A lone tyrosine is the only aromatic residue at this site on the DUF3887 domain-containing protein from Terrisporobacter. It lies on a surface of strands that otherwise offers mostly aliphatic side chains, threonines and lysines.

The target sequence is: MKKLRLLLMITLGCVMLGGCSSNKLSDDFNEEELKTTTKEVIQRLCNEEYDKIKEMSGKELIDAGVTEKIKEVWEPMAKDLGKFHSFDKEAVVGNGDQATVVIISKFENGNVKFTISYNKDMKLTGFYIK

The starting design, a helical minibinder of 78 residues, is: GEEEREALLKLAKRKYEDFLKNNPGLSEKARSDIFVQYELVKKLIEQDDPSDVKAIEKMIEDFVFEMKEIADYYAALQ

A model of the two together, with the target as the first chain:
């Protein structure tokens, strides 16, 4: 498996240091909704539906051209990985007013770790594939 | 087993702390992204089969690599 290119675009979250936990998921988010949305993003990626991922993306991610970089990274990886098999381990953490989801996904020829961040409008603000 | 998983969680914590100590010039954004990755790797290790030490070790190796990639990304933006 060739080394993965890092696609990481995370806006700085809350900078206040006085909270109970800086990694606590804000009440603005629903953990199951975050996981479901992330699975949807992964499935759209597997179907090469990049325009639909762009529709889910926040303005900063779009303006930085990250949705085009996702395609550049994914298509060579997908060729080596084979068909999608299943979702595996999942975790969610908060980061100020954003949320970050990781889902490990199993493919025929390997696993991929998807790390995806969201703002309070549930738009993508970060995308990392390993 | 459980003892090995707990030792590997401590290893991940040491790797995170050492990275911050060895990279005092990290931007706030880099530190924040690295912290998020650390919290995620802890949650993933806690979900793994405690007997599958190699899977957990690979997660830690990937995490160490991810910290370096985050630092390099933000350094390149300057």
């Amino acid at each position: 498996m060739k080394k993965l290119r890092l696609l990481l675009m995370i806006t700085l979250g809350c900078v206040m240091l006085g909270g109970c936990s800086s990694n606590k998921l804000s009440d603005d988010f629903n953990e199951e909704e975050l996981k479901t949305t992330t699975k949807e993003v992964i499935q759209r990626l597997c179907n090469e539906e990049y325009d639909k991922i762009k529709e889910m993306s926040g303005k900063e991610l779009i303006d930085a051209g990250v949705t085009e970089k996702i395609k550049e990274v994914w298509e060579p990886m997908a060729k080596d990985l084979g068909k999608f098999h299943s979702f595996d381990k999942e975790a969610v953490v908060g980061n100020g007013d954003q949320a970050t989801v990781v889902i490990i996904s199993k493919f025929e020829n390997g696993n991929v770790k998807f790390t995806i961040s969201y703002n309070k409008d549930m738009k993508l603000t970060g995308f990392y594939i390993k | 087993g459980e003892e090995e998983r707990e030792a590997l969680l401590k290893l991940a914590k040491r790797k995170y702390e050492d990275f911050l100590k060895n990279n005092p010039g990290l931007s706030e954004k880099a530190r924040s992204d690295i912290f998020v990755q650390y919290e995620l790797v802890k949650k993933l290790i806690e979900q793994d089969d405690p007997s599958d030490v190699k899977a957990i070790e690979k997660m830690i190796e990937d995490f160490v690599f991810e910290m370096k990639e985050i630092a390099d990304y933000y350094a390149a933006l300057q």

Nothing here is measured: every structure and every effect on binding is a computational prediction. Each step makes one or two replacements in the incumbent, the best binder so far, and is judged against it.

Step 1, F65E/E69D in helix 3, is a predicted improvement on the starting design. F65 only grazes target K3 and K130, whereas E65 lies against K130 and forms a salt bridge. The shorter D69 trades a hydrogen bond to target Y128 for contact with target L7, although that bond reappears in later models. The new charge pair is a plausible cause, but the two replacements are not tested apart. Both are carried forward.

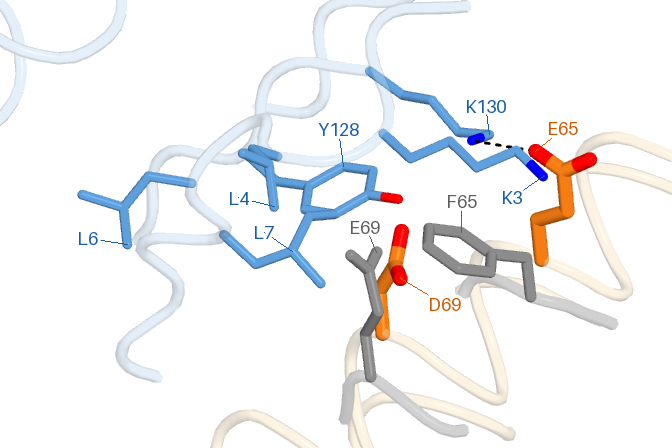
F65E/E69D near target K3, L7, Y128 and K130, with old side chains gray, new ones orange and target residues blue. The close-ups each come from a single predicted structure, whose polar contacts are dashed; a bond that most other predictions lack is treated as absent in the text.

If you make K43T in helix 2, predicted binding goes up. The lysine touches target V93 and hydrogen-bonds to the backbone of V92, while threonine rests on target A91. Elsewhere, binder D52 gains a salt bridge to target K89 and binder Y73 a hydrogen bond to the backbone of target M9, so the benefit may be indirect. T43 joins the incumbent.

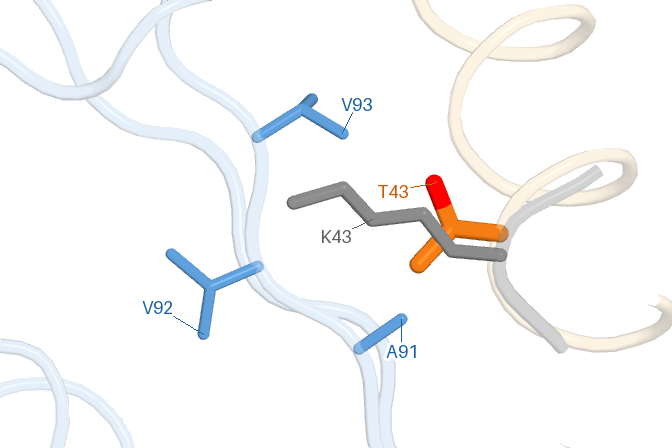
K43T beside target A91, V92 and V93.

D48Q, in the loop after helix 2, is predicted to reduce affinity. Glutamine still touches target K89 but cannot form the aspartate's salt bridge, and binder D52 loses its bridge to the same lysine. In this background, the lost charge pairing probably matters. D48 stays.

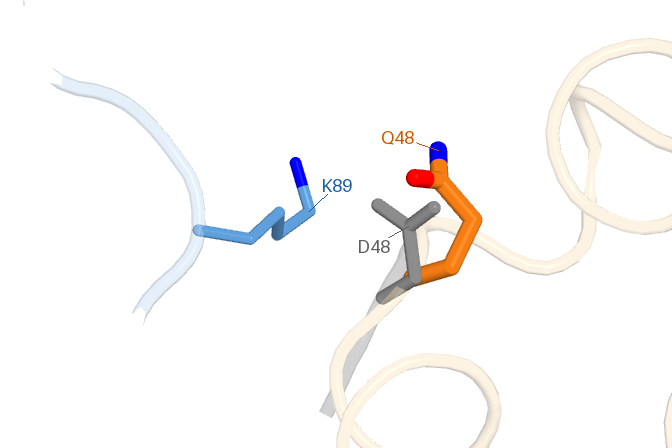
D48Q beside target K89.

My read on K58R/D69V, both in helix 3, is a large predicted loss in affinity. R58 escapes the like charge of target K3 but finds no lasting partner. In the incumbent's model, D69 forms a salt bridge with target R5 and a hydrogen bond with Y128, and valine can supply neither. Binder E65 also loses its bridge to target K130. These polar losses may explain the drop, though neither replacement can be blamed alone.

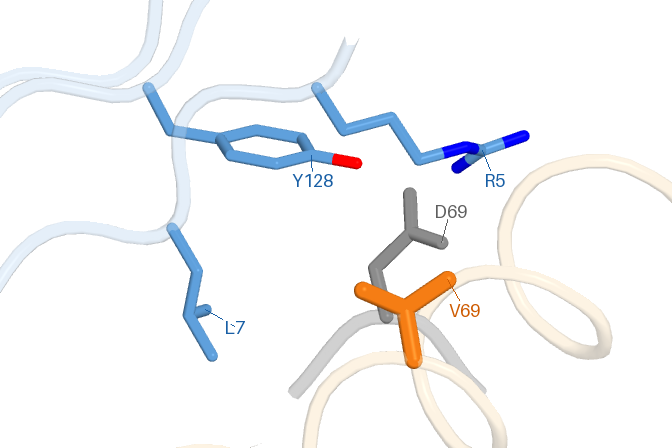
D69V with target R5, L7 and Y128.

D33P/L44M, in helix 2, appears to impair modelled binding severely. Proline gives up the aspartate's hydrogen bond to target T11 and, lacking a backbone amide hydrogen, tends to disturb helices. M44 keeps target K89 and V102 but exchanges A91 for I104. Either a strained helix or an altered fit could be responsible, and the pair is dropped.

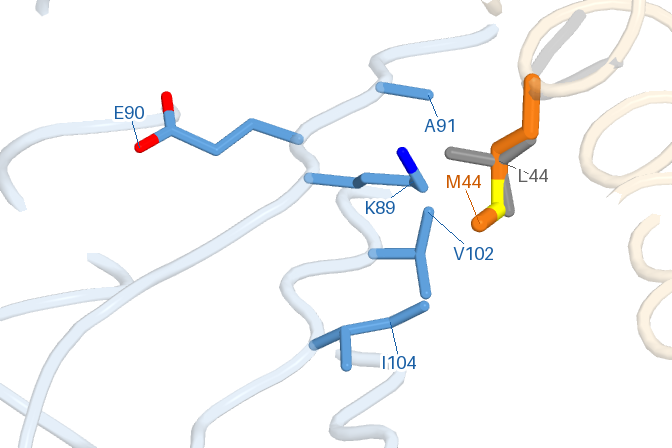
L44M among target K89, A91, V102 and I104.

D48Y yields a binder expected to grip the target less firmly than the incumbent. Tyrosine leans on target K89, and binder Q47 joins it there, but the salt bridges from binder positions 48 and 52 both disappear. As with glutamine, neutral contact does not seem to repay the lost charge in this setting.

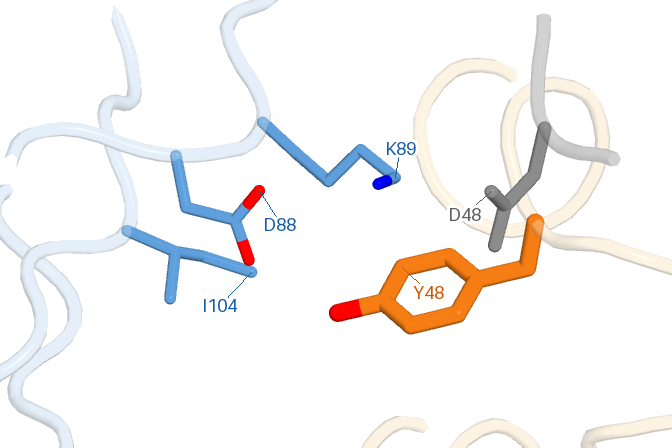
D48Y with target D88, K89 and I104.

Step 7, L40M in helix 2, is a computed regression. Leucine sits on the hydrophobic patch of target A91, V93 and V102. Methionine keeps these and reaches T100 and V101 too, while binder Y73 loses hold of target M9. Touching more residues need not mean fitting better: the branched, less flexible leucine may suit this patch more closely, and it stays.

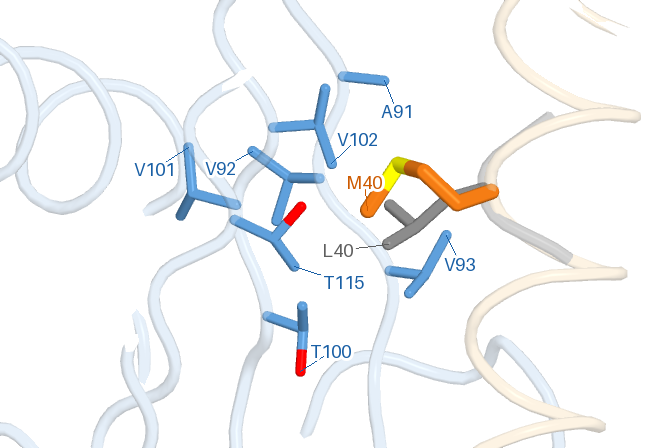
L40M over target A91, V93, T100, V101 and V102.

If you make I70T in helix 3, predicted binding stays about where it is. Isoleucine only brushes target L7, and threonine has no stable contact, consistent with a peripheral position. Binder Y73 again lets go of target M9, which suggests that this contact counts for little. The incumbent is unchanged.

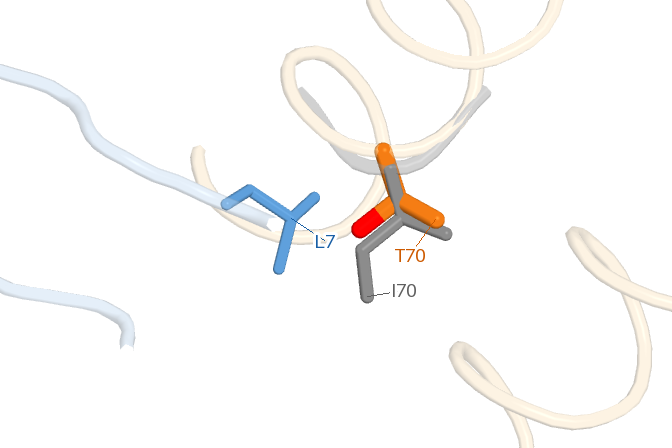
I70T near target L7.

D33N/D69L is predicted to weaken affinity relative to the incumbent. N33 loses the hydrogen bond to target T11. L69 touches target L6 but gives up the aspartate's links to target R5 and Y128. A nonpolar residue at binder position 69 thus features in a second losing pair, which hints at a preference for an acid without isolating it.

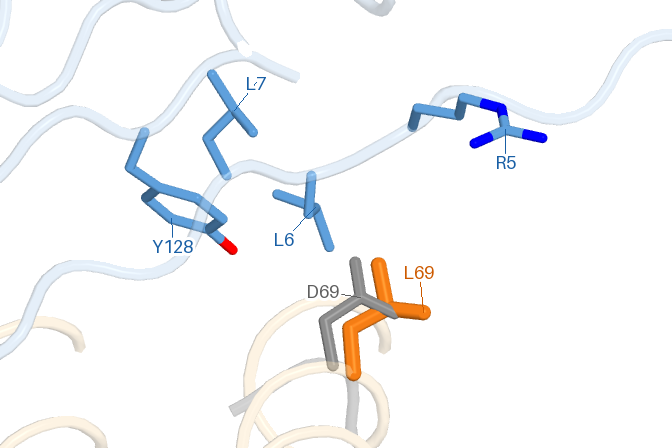
D69L with target R5, L6, L7 and Y128.

For F35N/V41T, in helix 2, the prediction reads as a gain in affinity. F35 lies against target M16, whereas N35 hydrogen-bonds to the target's loop residue N23, which loses its hydrogen bond from binder E39. V41 has no lasting contact, and T41 just skims target K113. Pairing two amides may suit this polar edge of the site, but the credit belongs to both replacements together, and both are kept.

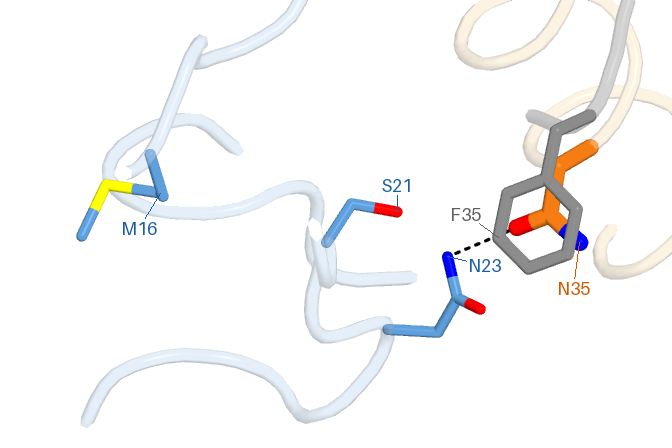
F35N near target M16, S21 and N23.

L40H/E66H appears to damage predicted binding badly. H40 hydrogen-bonds to the backbone of target T100, but it places a polar ring on the hydrophobic patch, and binder L44 loses target V102. In helix 3, H66 makes a hydrogen bond to target K113 where glutamate makes a salt bridge. Either change could be costly, and neither is kept.

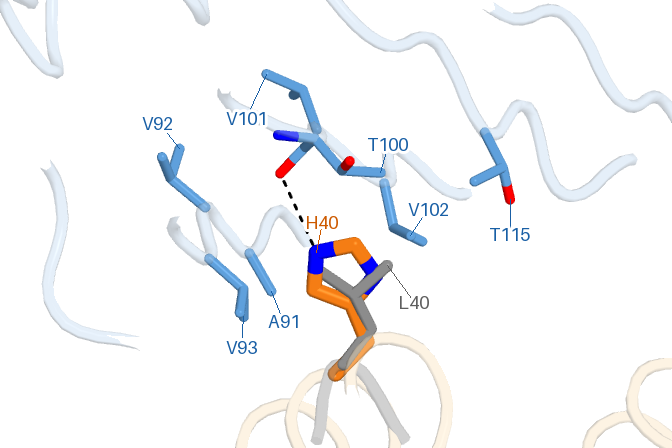
L40H over target A91, V93, T100 and V102.

T43K/D48Y yields a binder modelled to hold the target more firmly, and it becomes the incumbent. The restored K43 spans target A91 and V93, where threonine reaches only A91. Y48 again gives up the salt bridge to target K89, but binder Q47 gains contact with that lysine, and binder L44 and M59 now meet target I104. K43 and Y48 are each the poorer choice in earlier single comparisons, so their value seems to depend on each other or on the intervening F35N/V41T.

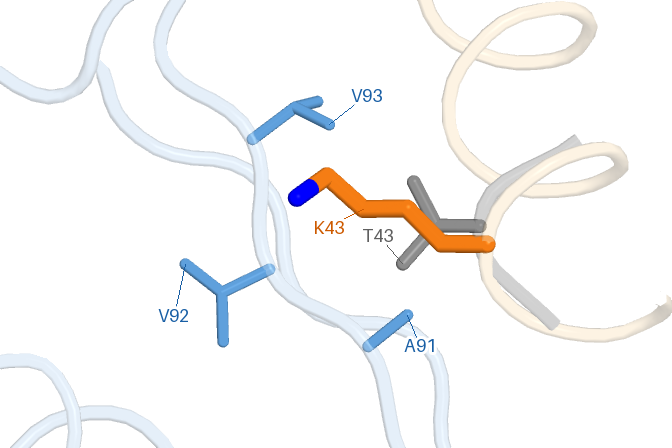
T43K beside target A91, V92 and V93.

K29Q, in helix 2, is predicted to roughly preserve affinity. Lysine has no persistent partner on the target, and glutamine makes only glancing contact with target T11 and L12. Little changes at the interface, and K29 stays.

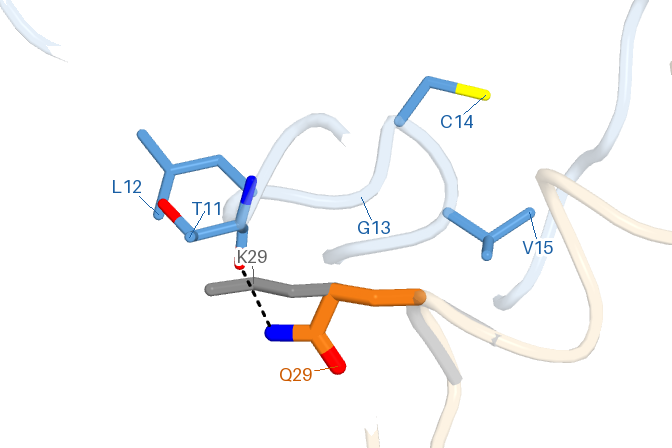
K29Q near the target stretch from T11 to V15.

My read on the prediction for Y48N/D69E is probably no real difference. N48 stays against target K89 and adds a hydrogen bond to it. E69 keeps the hydrogen bond to target Y128 and gains a salt bridge to K130, but loses the aspartate's close packing with the tyrosine, while binder M59 moves from target I104 to K89. Gains and losses may cancel, and the incumbent stands.

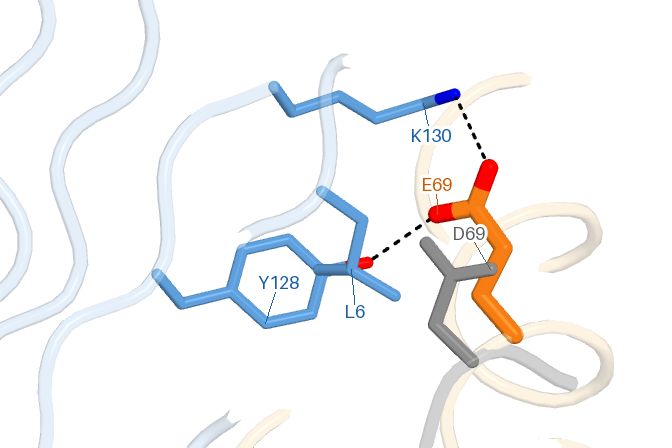
D69E with target L6, Y128 and K130.

L40F/D62K appears to cut computed binding sharply, and the binder shifts on the target. The bulky F40 leaves target V92, V93 and T100 for I104 and K113, while binder L44 loses target V102 and I104. In helix 3, K62 removes a salt bridge to target K130 and makes no stable contact in return. Crowding and charge reversal are both plausible causes, and the pair is discarded.

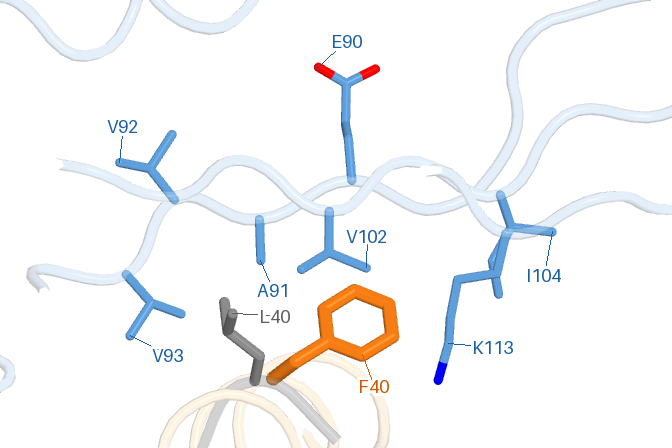
L40F among target A91, V93, V102, I104 and K113.

D33L yields a binder expected to grip about as firmly as the incumbent. Aspartate scarcely reaches target N95 in this model, whereas leucine settles against target I10, and binder V36 gains target V93. The contacts do not explain why this added packing brings no benefit, and D33 stays.

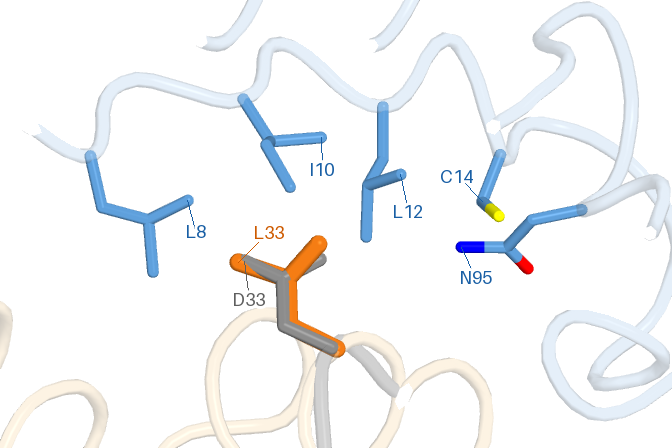
D33L near target L8, I10, L12 and N95.

The best design overall is the incumbent from step 12, predicted to bind far better than the start. It carries F35N/V41T/D48Y/F65E/E69D, with position 43 back at lysine, and its interface is modelled with confidence.

Its sequence is: GEEEREALLKLAKRKYEDFLKNNPGLSEKARSDINVQYELTKKLIEQYDPSDVKAIEKMIEDFVEEMKDIADYYAALQ

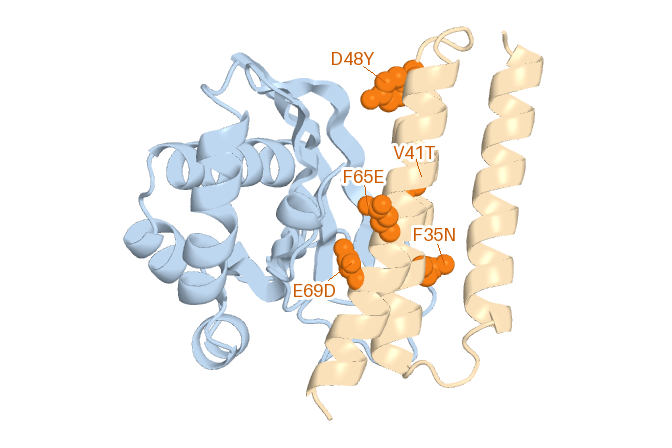
The final complex, with the target pale blue, the binder pale orange and the side chains that differ from the start as orange spheres.

The predictions favor a binder that lays aliphatic side chains across the target's strands. Binder L40 covers target A91, V92, V93, T100 and V102, flanked by binder V36 and L44, with binder M59 on target I104. Leucine is the best residue tried at position 40: methionine loses alone, and histidine and phenylalanine each belong to a pair that loses heavily.

Along helix 3, the predictions favor acids, with binder D62 and E65 facing target K130, binder E66 facing target K113, and aspartate or glutamate at binder position 69 hydrogen-bonding to target Y128. Neutral polar side chains serve the edges, where binder S32, N35 and Q47 bond to target N95, N23 and the E90 backbone, respectively. Binder position 48 meets target K89, and its preferred side chain depends on context, so it is best judged together with position 43.

Designs that strip acids from helix 3 or put proline in helix 2 fare poorly in the predictions, though those changes appear only in pairs. Contacts with the target's N-terminal stretch come and go between models, making them a weak basis for a design.